Student: The starting design is a 73-residue minibinder against elongation factor 1-beta from Halobacteriales.

The target, possibly a single domain of the protein, is: MQAQRTPTVTATAEVEIRVPRDGDALERDAETVLERLDAVDRAEVDGLTGVTPTLNDLQVGANVRLTLRLDGAGDPAAATREALADGFGVREVSVVEVRDPA

The binder starts as: SEEEERIIQVILLMKRVAKSPKLVKFLIEYIEKVKKELNGEELKSFKENLKKRLEEIGENFSELEEIVFKILQ

Predicted starting complex, target first:
Amino acid sequence: MQAQRTPTVTATAEVEIRVPRDGDALERDAETVLERLDAVDRAEVDGLTGVTPTLNDLQVGANVRLTLRLDGAGDPAAATREALADGFGVREVSVVEVRDPA
Amino acid sequence: SEEEERIIQVILLMKRVAKSPKLVKFLIEYIEKVKKELNGEELKSFKENLKKRLEEIGENFSELEEIVFKILQ
Repeated sequence: MQAQRTPTVTATAEVEIRVPRDGDALERDAETVLERLDAVDRAEVDGLTGVTPTLNDLQVGANVRLTLRLDGAGDPAAATREALADGFGVREVSVVEVRDPA
Repeated sequence: SEEEERIIQVILLMKRVAKSPKLVKFLIEYIEKVKKELNGEELKSFKENLKKRLEEIGENFSELEEIVFKILQ
């Protein structure tokens, strides 16, 4: 039956995340943090909006494009915000805009 | 201490910027923030101890050091 496909959501967001102190390409490190979230298949950083070091990590602000798999019915923007906001290492989520599914 | 923490944070940011020079604007912004938060006595101590710590590390940041200490003047 038709229930085997998980809907794919494409969204943009402004996020603030915690990234490891050591690394090479900061944009790629940020994408990796986001891609480790259960709902996120792919993350692309469009631009960094801030980088602030702390004792344990870097606080990185970024504009991101995301591909997500979301299980539930309902408002995909709200589901995206919740999936990101609950994510490990995600401090802030704002400006969530969902694009039409492919 | 707060001073030690600030020194560690500056050095870590300098290491990231050395690997990716396009990040220099974030270093500048962070150094300007630090300068704004410190009074004259604290700034003098911070500059002296940051310089000492950079010499101890032995890594060559020469262009980034010039940028940082010019801002901290």

How does it sit?

Tutor: Every structure and binding outcome here is computed, and none is measured. Along the binder's first helix, Glu5 touches target Leu55, Gln9 and Leu13 meet target Pro53, and Leu12 rests on target Arg21. Binder Arg16 and Lys19 hydrogen-bond to the backbone of a target loop and form salt bridges with target Asp29 and Asp24, respectively.

From the second helix, Lys22 pairs with target Glu27, Leu23 meets target Leu26, Phe26 lies on a target strand, and Tyr30 reaches target Pro53. This design is the first incumbent, the one to beat, and each variant is made from whichever design holds that place.

Student: Does F26Y reduce binding to the target?

Tutor: Yes, it reduces predicted binding. Binder Phe26 covers the target strand from Leu48 to Val51, and with tyrosine there is no reliable pose. The added hydroxyl may be awkward to accommodate in this design, since burying a polar group carries a cost.

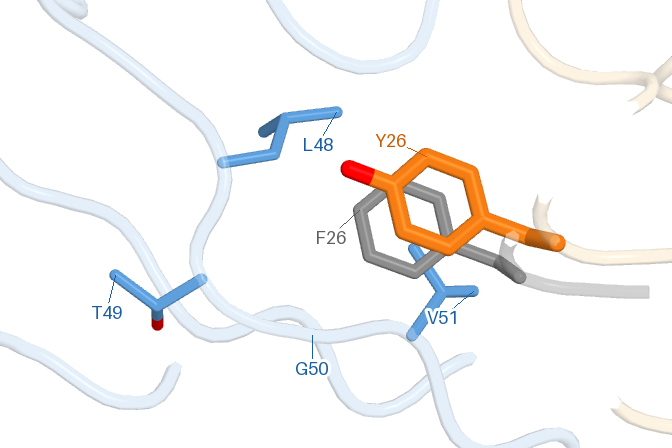
F26Y beside target Leu48 to Val51, with the old side chain gray, the new one orange and target residues blue. Dashes in these pictures mark polar contacts in a single prediction; the text counts only contacts that most of the models share.

Student: What's the verdict on F26I?

Tutor: Unfavourable, with weaker predicted binding. The binder can no longer be placed with confidence. Target Gly50 has no side chain, so the strand plausibly suits a broad ring better than a short, branched isoleucine.

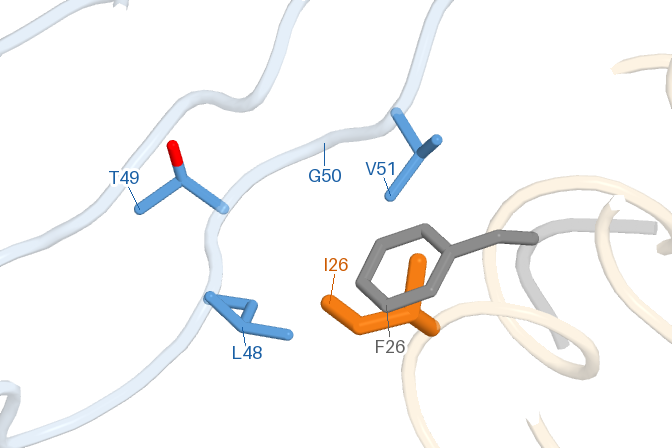
F26I beside target Leu48, Thr49, Gly50 and Val51.

Student: Before I put Q9M on the order sheet, does it hurt binding?

Tutor: Yes, in this design predicted binding suffers. Binder Gln9 lies against target Pro53 and Thr54. Replacing its polar amide with a greasy thioether leaves the docking uncertain, so there are no new contacts to explain the loss.

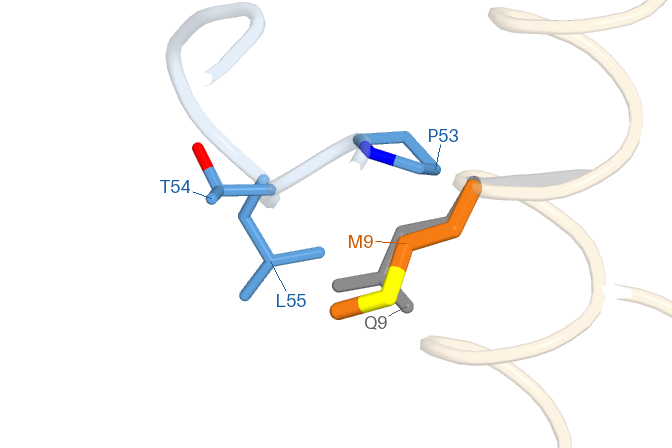
Q9M near target Pro53, Thr54 and Leu55.

Student: In the computational model, does L12M tighten or loosen the complex?

Tutor: Neither; the modelled complex is about as stable. Binder Met12 keeps leucine's contact with target Arg21 and also reaches target Pro53 and Leu58. Touching more residues brings no clear gain, and the incumbent stays.

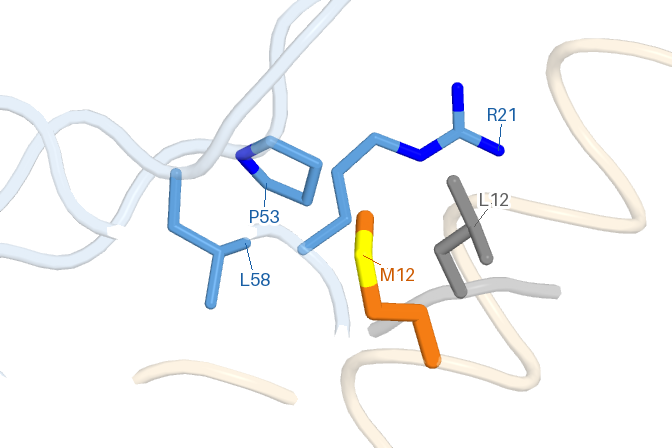
L12M with target Arg21, Pro53 and Leu58.

Student: Does K19E reduce binding?

Tutor: Yes, it is predicted to. Binder Lys19 bonds to the backbone of target Gly23 and pairs with target Asp24, whereas the glutamate variant finds no dependable placement. Putting a negative charge beside that aspartate probably turns attraction into repulsion.

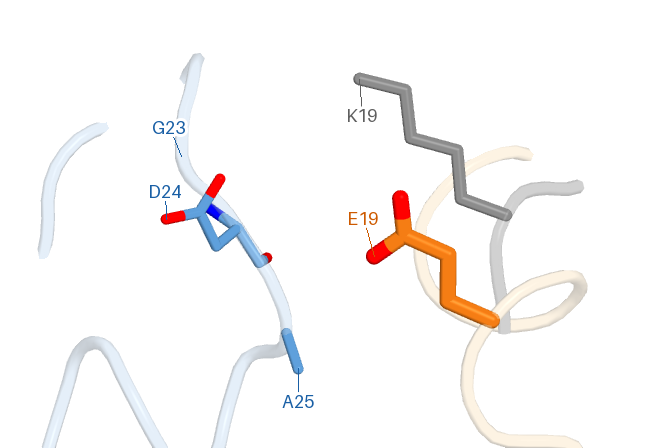
K19E beside target Gly23, Asp24 and Ala25.

Student: What's the verdict on L12T?

Tutor: Favourable: predicted binding improves, and this variant becomes the incumbent. Binder Thr12 touches target Arg21 just as leucine does, so the contacts don't explain the gain. A smaller, more polar side chain may be more comfortable beside that charged residue.

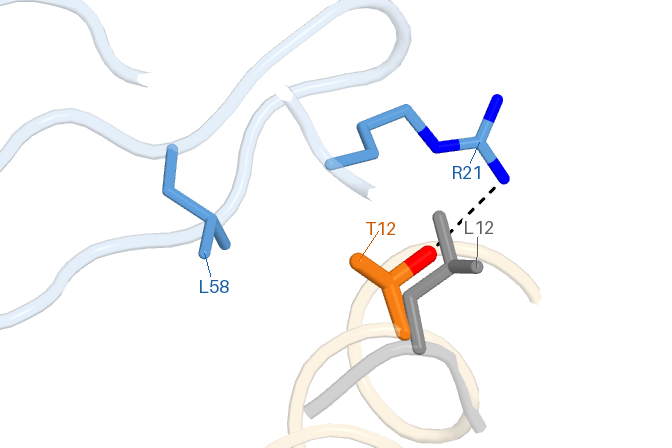
L12T with target Arg21 and Leu58.

Student: Before I order L13I, tell me: does it hurt binding?

Tutor: Yes, predicted binding suffers badly. Binder Leu13 sits against target Pro53, and its isomer yields no trustworthy pose. Isoleucine branches closer to the backbone, which may spoil the fit of the first helix against the proline ring.

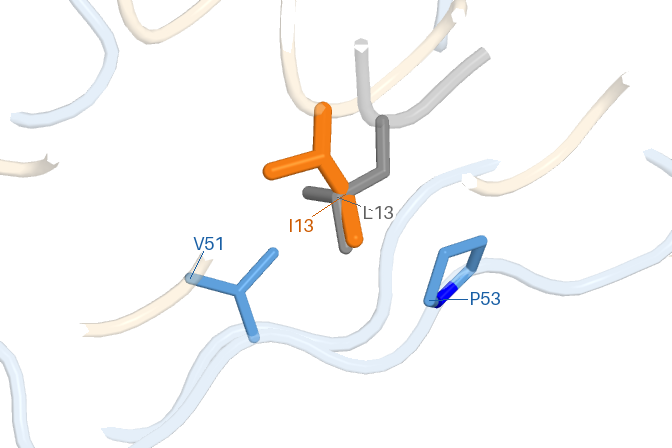
L13I near target Val51 and Pro53.

Student: In the model, do I8L and R16D together tighten or loosen the complex?

Tutor: They loosen the modelled complex greatly. In the incumbent, Ile8 touches target Leu55, while Arg16 bonds to the backbone of target Pro20, Arg21 and Asp22 and pairs with target Asp29. No convincing pose remains. A short, negative aspartate facing this acidic patch is the likelier cause, though the mutations aren't separated.

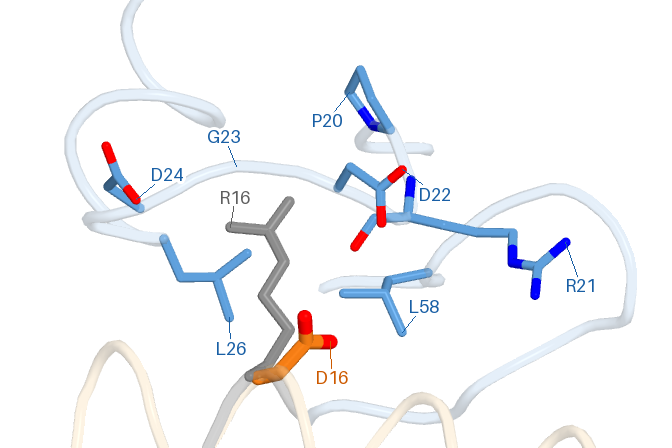
R16D, laid onto the earlier design's pose, with target Pro20 to Asp24, Leu26 and Leu58.

Student: With Thr12 now in the binder, does Q9M reduce binding?

Tutor: No, it increases predicted binding, and Met9 joins the incumbent. Like glutamine, it lies against target Pro53 and Thr54, where a nonpolar chain may suit the proline ring. Yet the same mutation fares worse alongside binder Leu12, so its value depends on position 12, about a helical turn away. The contacts don't show why.

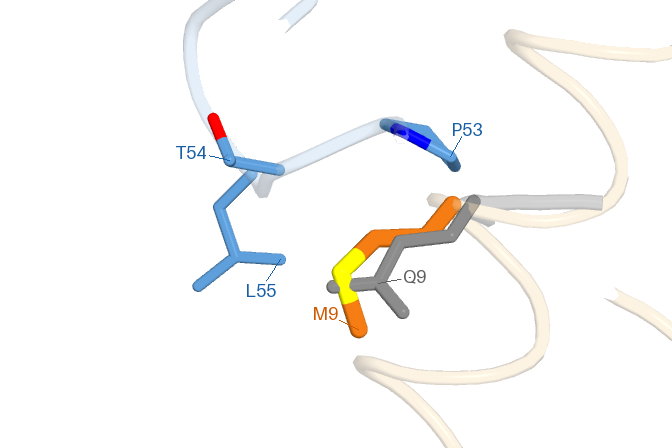
Q9M beside target Pro53, Thr54 and Leu55.

Student: What's the verdict on S20E with L43I?

Tutor: Strongly favourable: predicted binding improves greatly, and both are carried forward. Ser20, in the loop between the binder's first two helices, has no lasting target contact. Glu20 rests on target Ala25 and Leu26 and hydrogen-bonds to the latter's backbone. Binder position 43, in the third helix, makes no steady contact before or after. The new loop contacts are the plausible explanation, but neither mutation is tried alone.

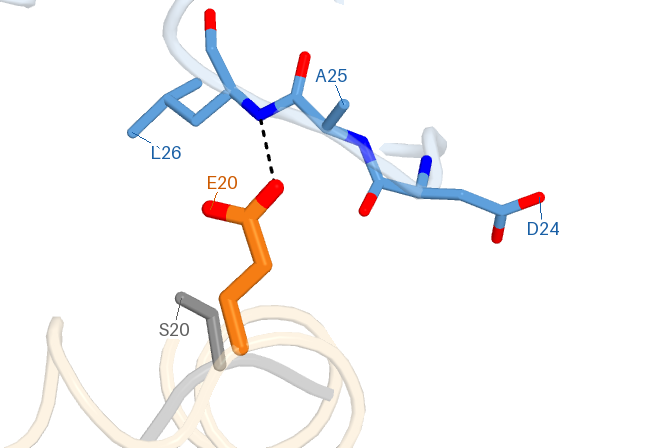
S20E with target Asp24, Ala25 and Leu26.

Student: Before L23V with F26A goes on the order sheet, does the pair hurt binding?

Tutor: Yes, predicted binding suffers severely. Binder Leu23 meets target Leu26, and binder Phe26 covers the target strand. With both shortened, the binder has no clear docking position. Lost hydrophobic surface along the second helix is the likely reason, with each mutation's share unknown.

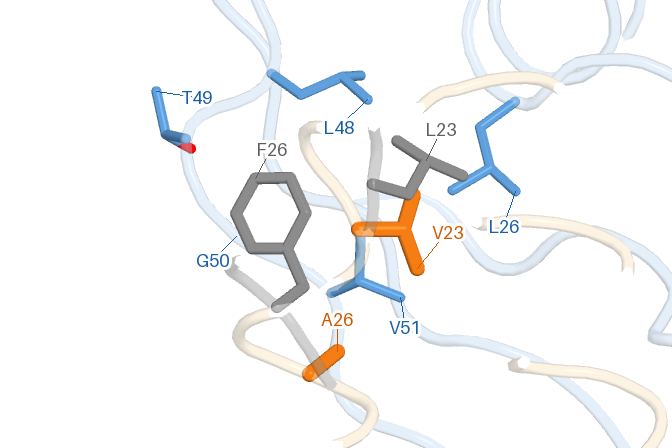
L23V and F26A with target Leu26 and Leu48 to Val51.

Student: Computationally, do L13M and F26Y together tighten or loosen the complex?

Tutor: Neither; modelled binding is about the same, so the incumbent stays. Binder Met13 keeps target Pro53 and adds Val51. Binder Tyr26 stays on the strand, losing target Thr49 but hydrogen-bonding to the backbone of Leu48. Elsewhere, packing is lost between binder Glu20 and target Leu26, and between binder Tyr30 and target Thr52, so gains and losses may cancel. Tyrosine is tolerated here, whether thanks to Met13 or to the mutations already adopted.

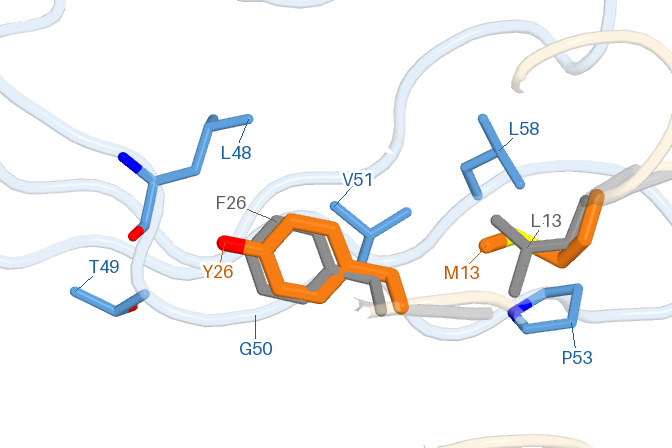
L13M and F26Y with target Leu48 to Val51, Pro53 and Leu58.

Student: Does Y30F reduce binding?

Tutor: No, predicted binding holds, and the incumbent keeps its place. Either ring lies against target Thr52 and Pro53, suggesting that the hydroxyl contributes little. Binder Arg16 loses touch with target Leu26 at no evident cost.

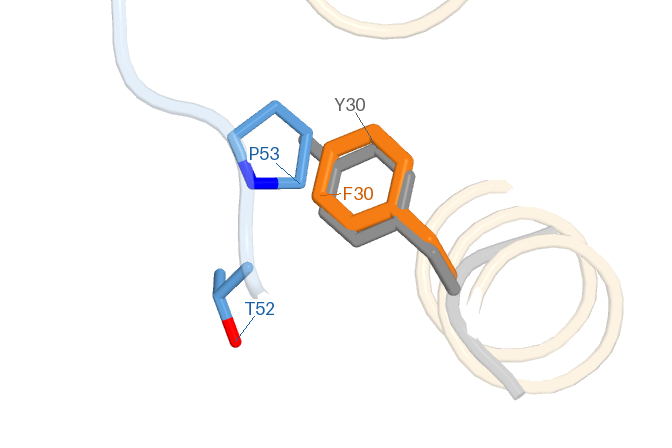
Y30F beside target Thr52 and Pro53.

Student: What's the verdict on E55K?

Tutor: Neutral. Predicted binding is essentially unchanged, and the mutation isn't kept. Binder position 55 is in the third helix, where neither glutamate nor lysine steadily engages the target, which is probably why reversing the charge matters so little.

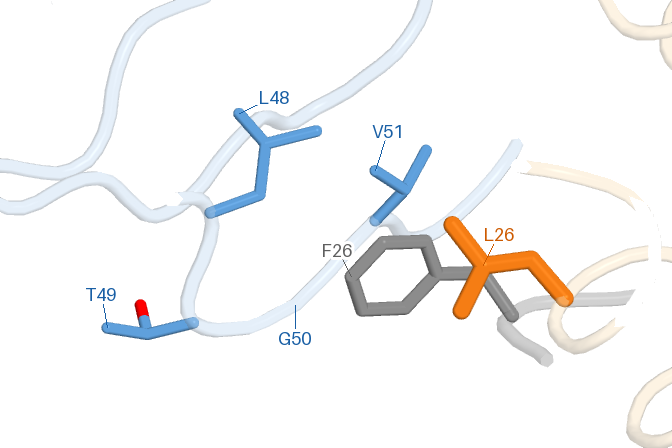
E55K, with no target residue near enough to draw.

Student: Before I order K19R with F26L, does that combination hurt binding?

Tutor: Yes, it is expected to hurt a great deal. The incumbent has Lys19 paired with target Asp24 and Phe26 on the strand, while the variant has no credible pose. Arginine preserves the charge but leucine gives up the aromatic ring, so suspicion falls on F26L, without clearing K19R.

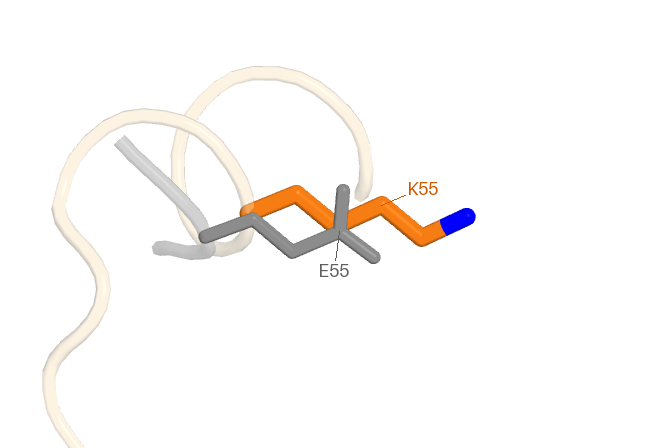
F26L beside target Leu48 to Val51.

Student: In the model, does F26T tighten or loosen the complex?

Tutor: It loosens the modelled complex sharply. With threonine replacing the ring over target Leu48 to Val51, the binder's placement becomes unreliable. This small, polar side chain probably cannot cover that stretch, in keeping with the other nonaromatic replacements.

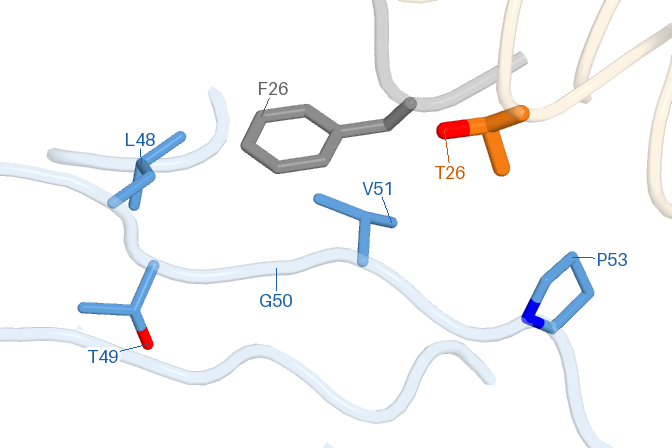
F26T with target Leu48 to Val51 and Pro53.

Student: Does R16W reduce binding?

Tutor: Yes, it greatly reduces predicted binding. Binder Trp16 lies along target Gly23 to Leu26, touches Leu58 and keeps the backbone bond to Arg21. It lacks arginine's salt bridge to target Asp29 and its bonds to Pro20 and Asp22. Binder Ile8 and Glu20 also lose their packing against target Leu55 and Leu26, respectively. Bulk apparently cannot replace charge and hydrogen bonding here.

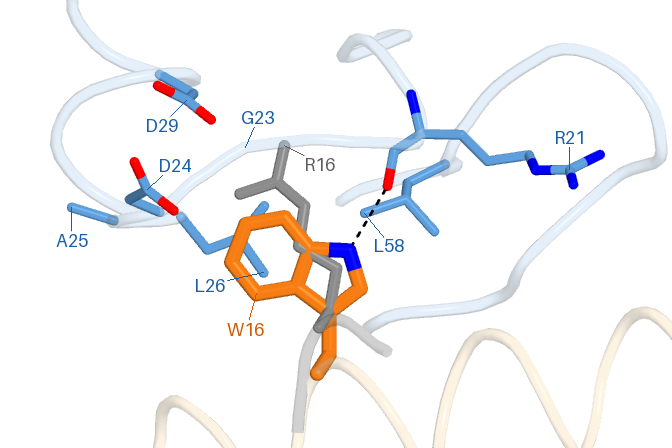
R16W with target Arg21, Gly23 to Leu26, Asp29 and Leu58.

Student: What's the verdict on I8M with Y30F?

Tutor: Neutral, with predicted binding about the same, so neither is adopted. Binder Met8 gives up isoleucine's contact with target Leu55, Phe30 stays on target Thr52 and Pro53, and Arg16 again slips off target Leu26. The contact from binder position 8 therefore looks dispensable.

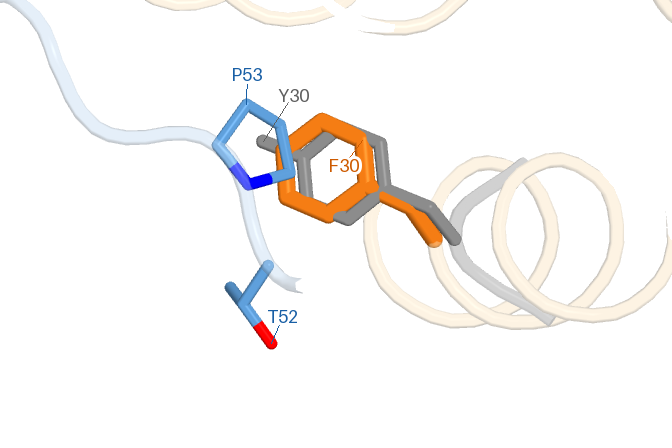
Y30F with target Thr52 and Pro53.

Student: Before I put R16Q on the order sheet, does it hurt binding?

Tutor: Yes, predicted binding suffers. Binder Gln16 retains only the contact with target Leu58, losing the loop's backbone bonds and the salt bridge to Asp29. Binder Ile8 also leaves target Leu55. Glutamine can donate hydrogen bonds, but it seems to lack the reach and charge this site calls for.

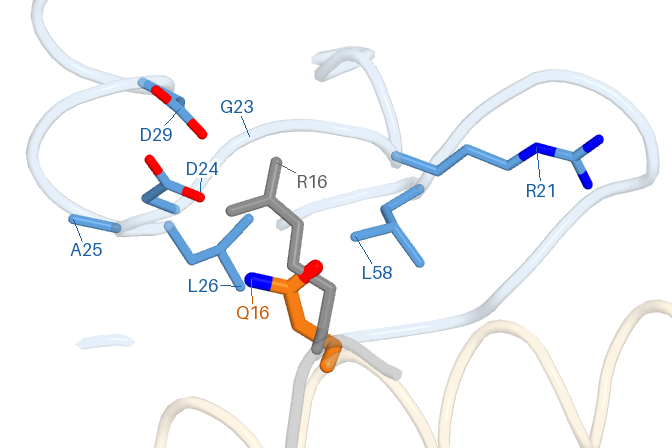
R16Q with target Arg21, Gly23 to Leu26, Asp29 and Leu58.

Student: Which design comes out best overall?

Tutor: The incumbent carrying Q9M, L12T, S20E and L43I. It is predicted to bind far better than the start, and its interface is modelled with confidence.

Its sequence is: SEEEERIIMVITLMKRVAKEPKLVKFLIEYIEKVKKELNGEEIKSFKENLKKRLEEIGENFSELEEIVFKILQ

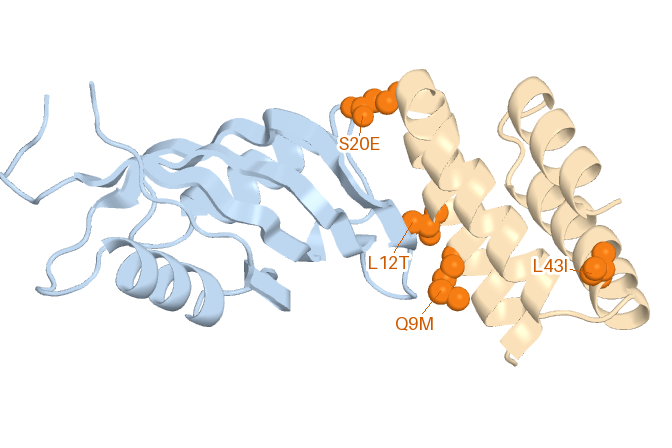
The final complex, with the target pale blue, the binder pale orange and side chains that differ from the start as orange spheres.

Student: So what does this target want from a binder?

Tutor: The predictions favour arginine at binder position 16, bonding to the target's loop backbone and Asp29, and a positive residue at 19 facing target Asp24. They favour an aromatic ring at 26 over target Leu48 to Val51, with phenylalanine the dependable choice and tyrosine acceptable only in some company.

Around target Pro53, they favour leucine or possibly methionine at binder position 13, either phenylalanine or tyrosine at 30, and methionine at 9 when the small, polar threonine occupies 12. Binder Leu23 and Glu20 are worth keeping against target Leu26, though the evidence for each comes from paired mutations. Binder positions 8 and 55 appear more forgiving.

They argue against nonaromatic residues at binder position 26, replacing Arg16, a negative charge at 19 and isoleucine at 13. Extra contacts alone don't guarantee better predicted binding, and a mutation's effect can reverse when a neighbour changes.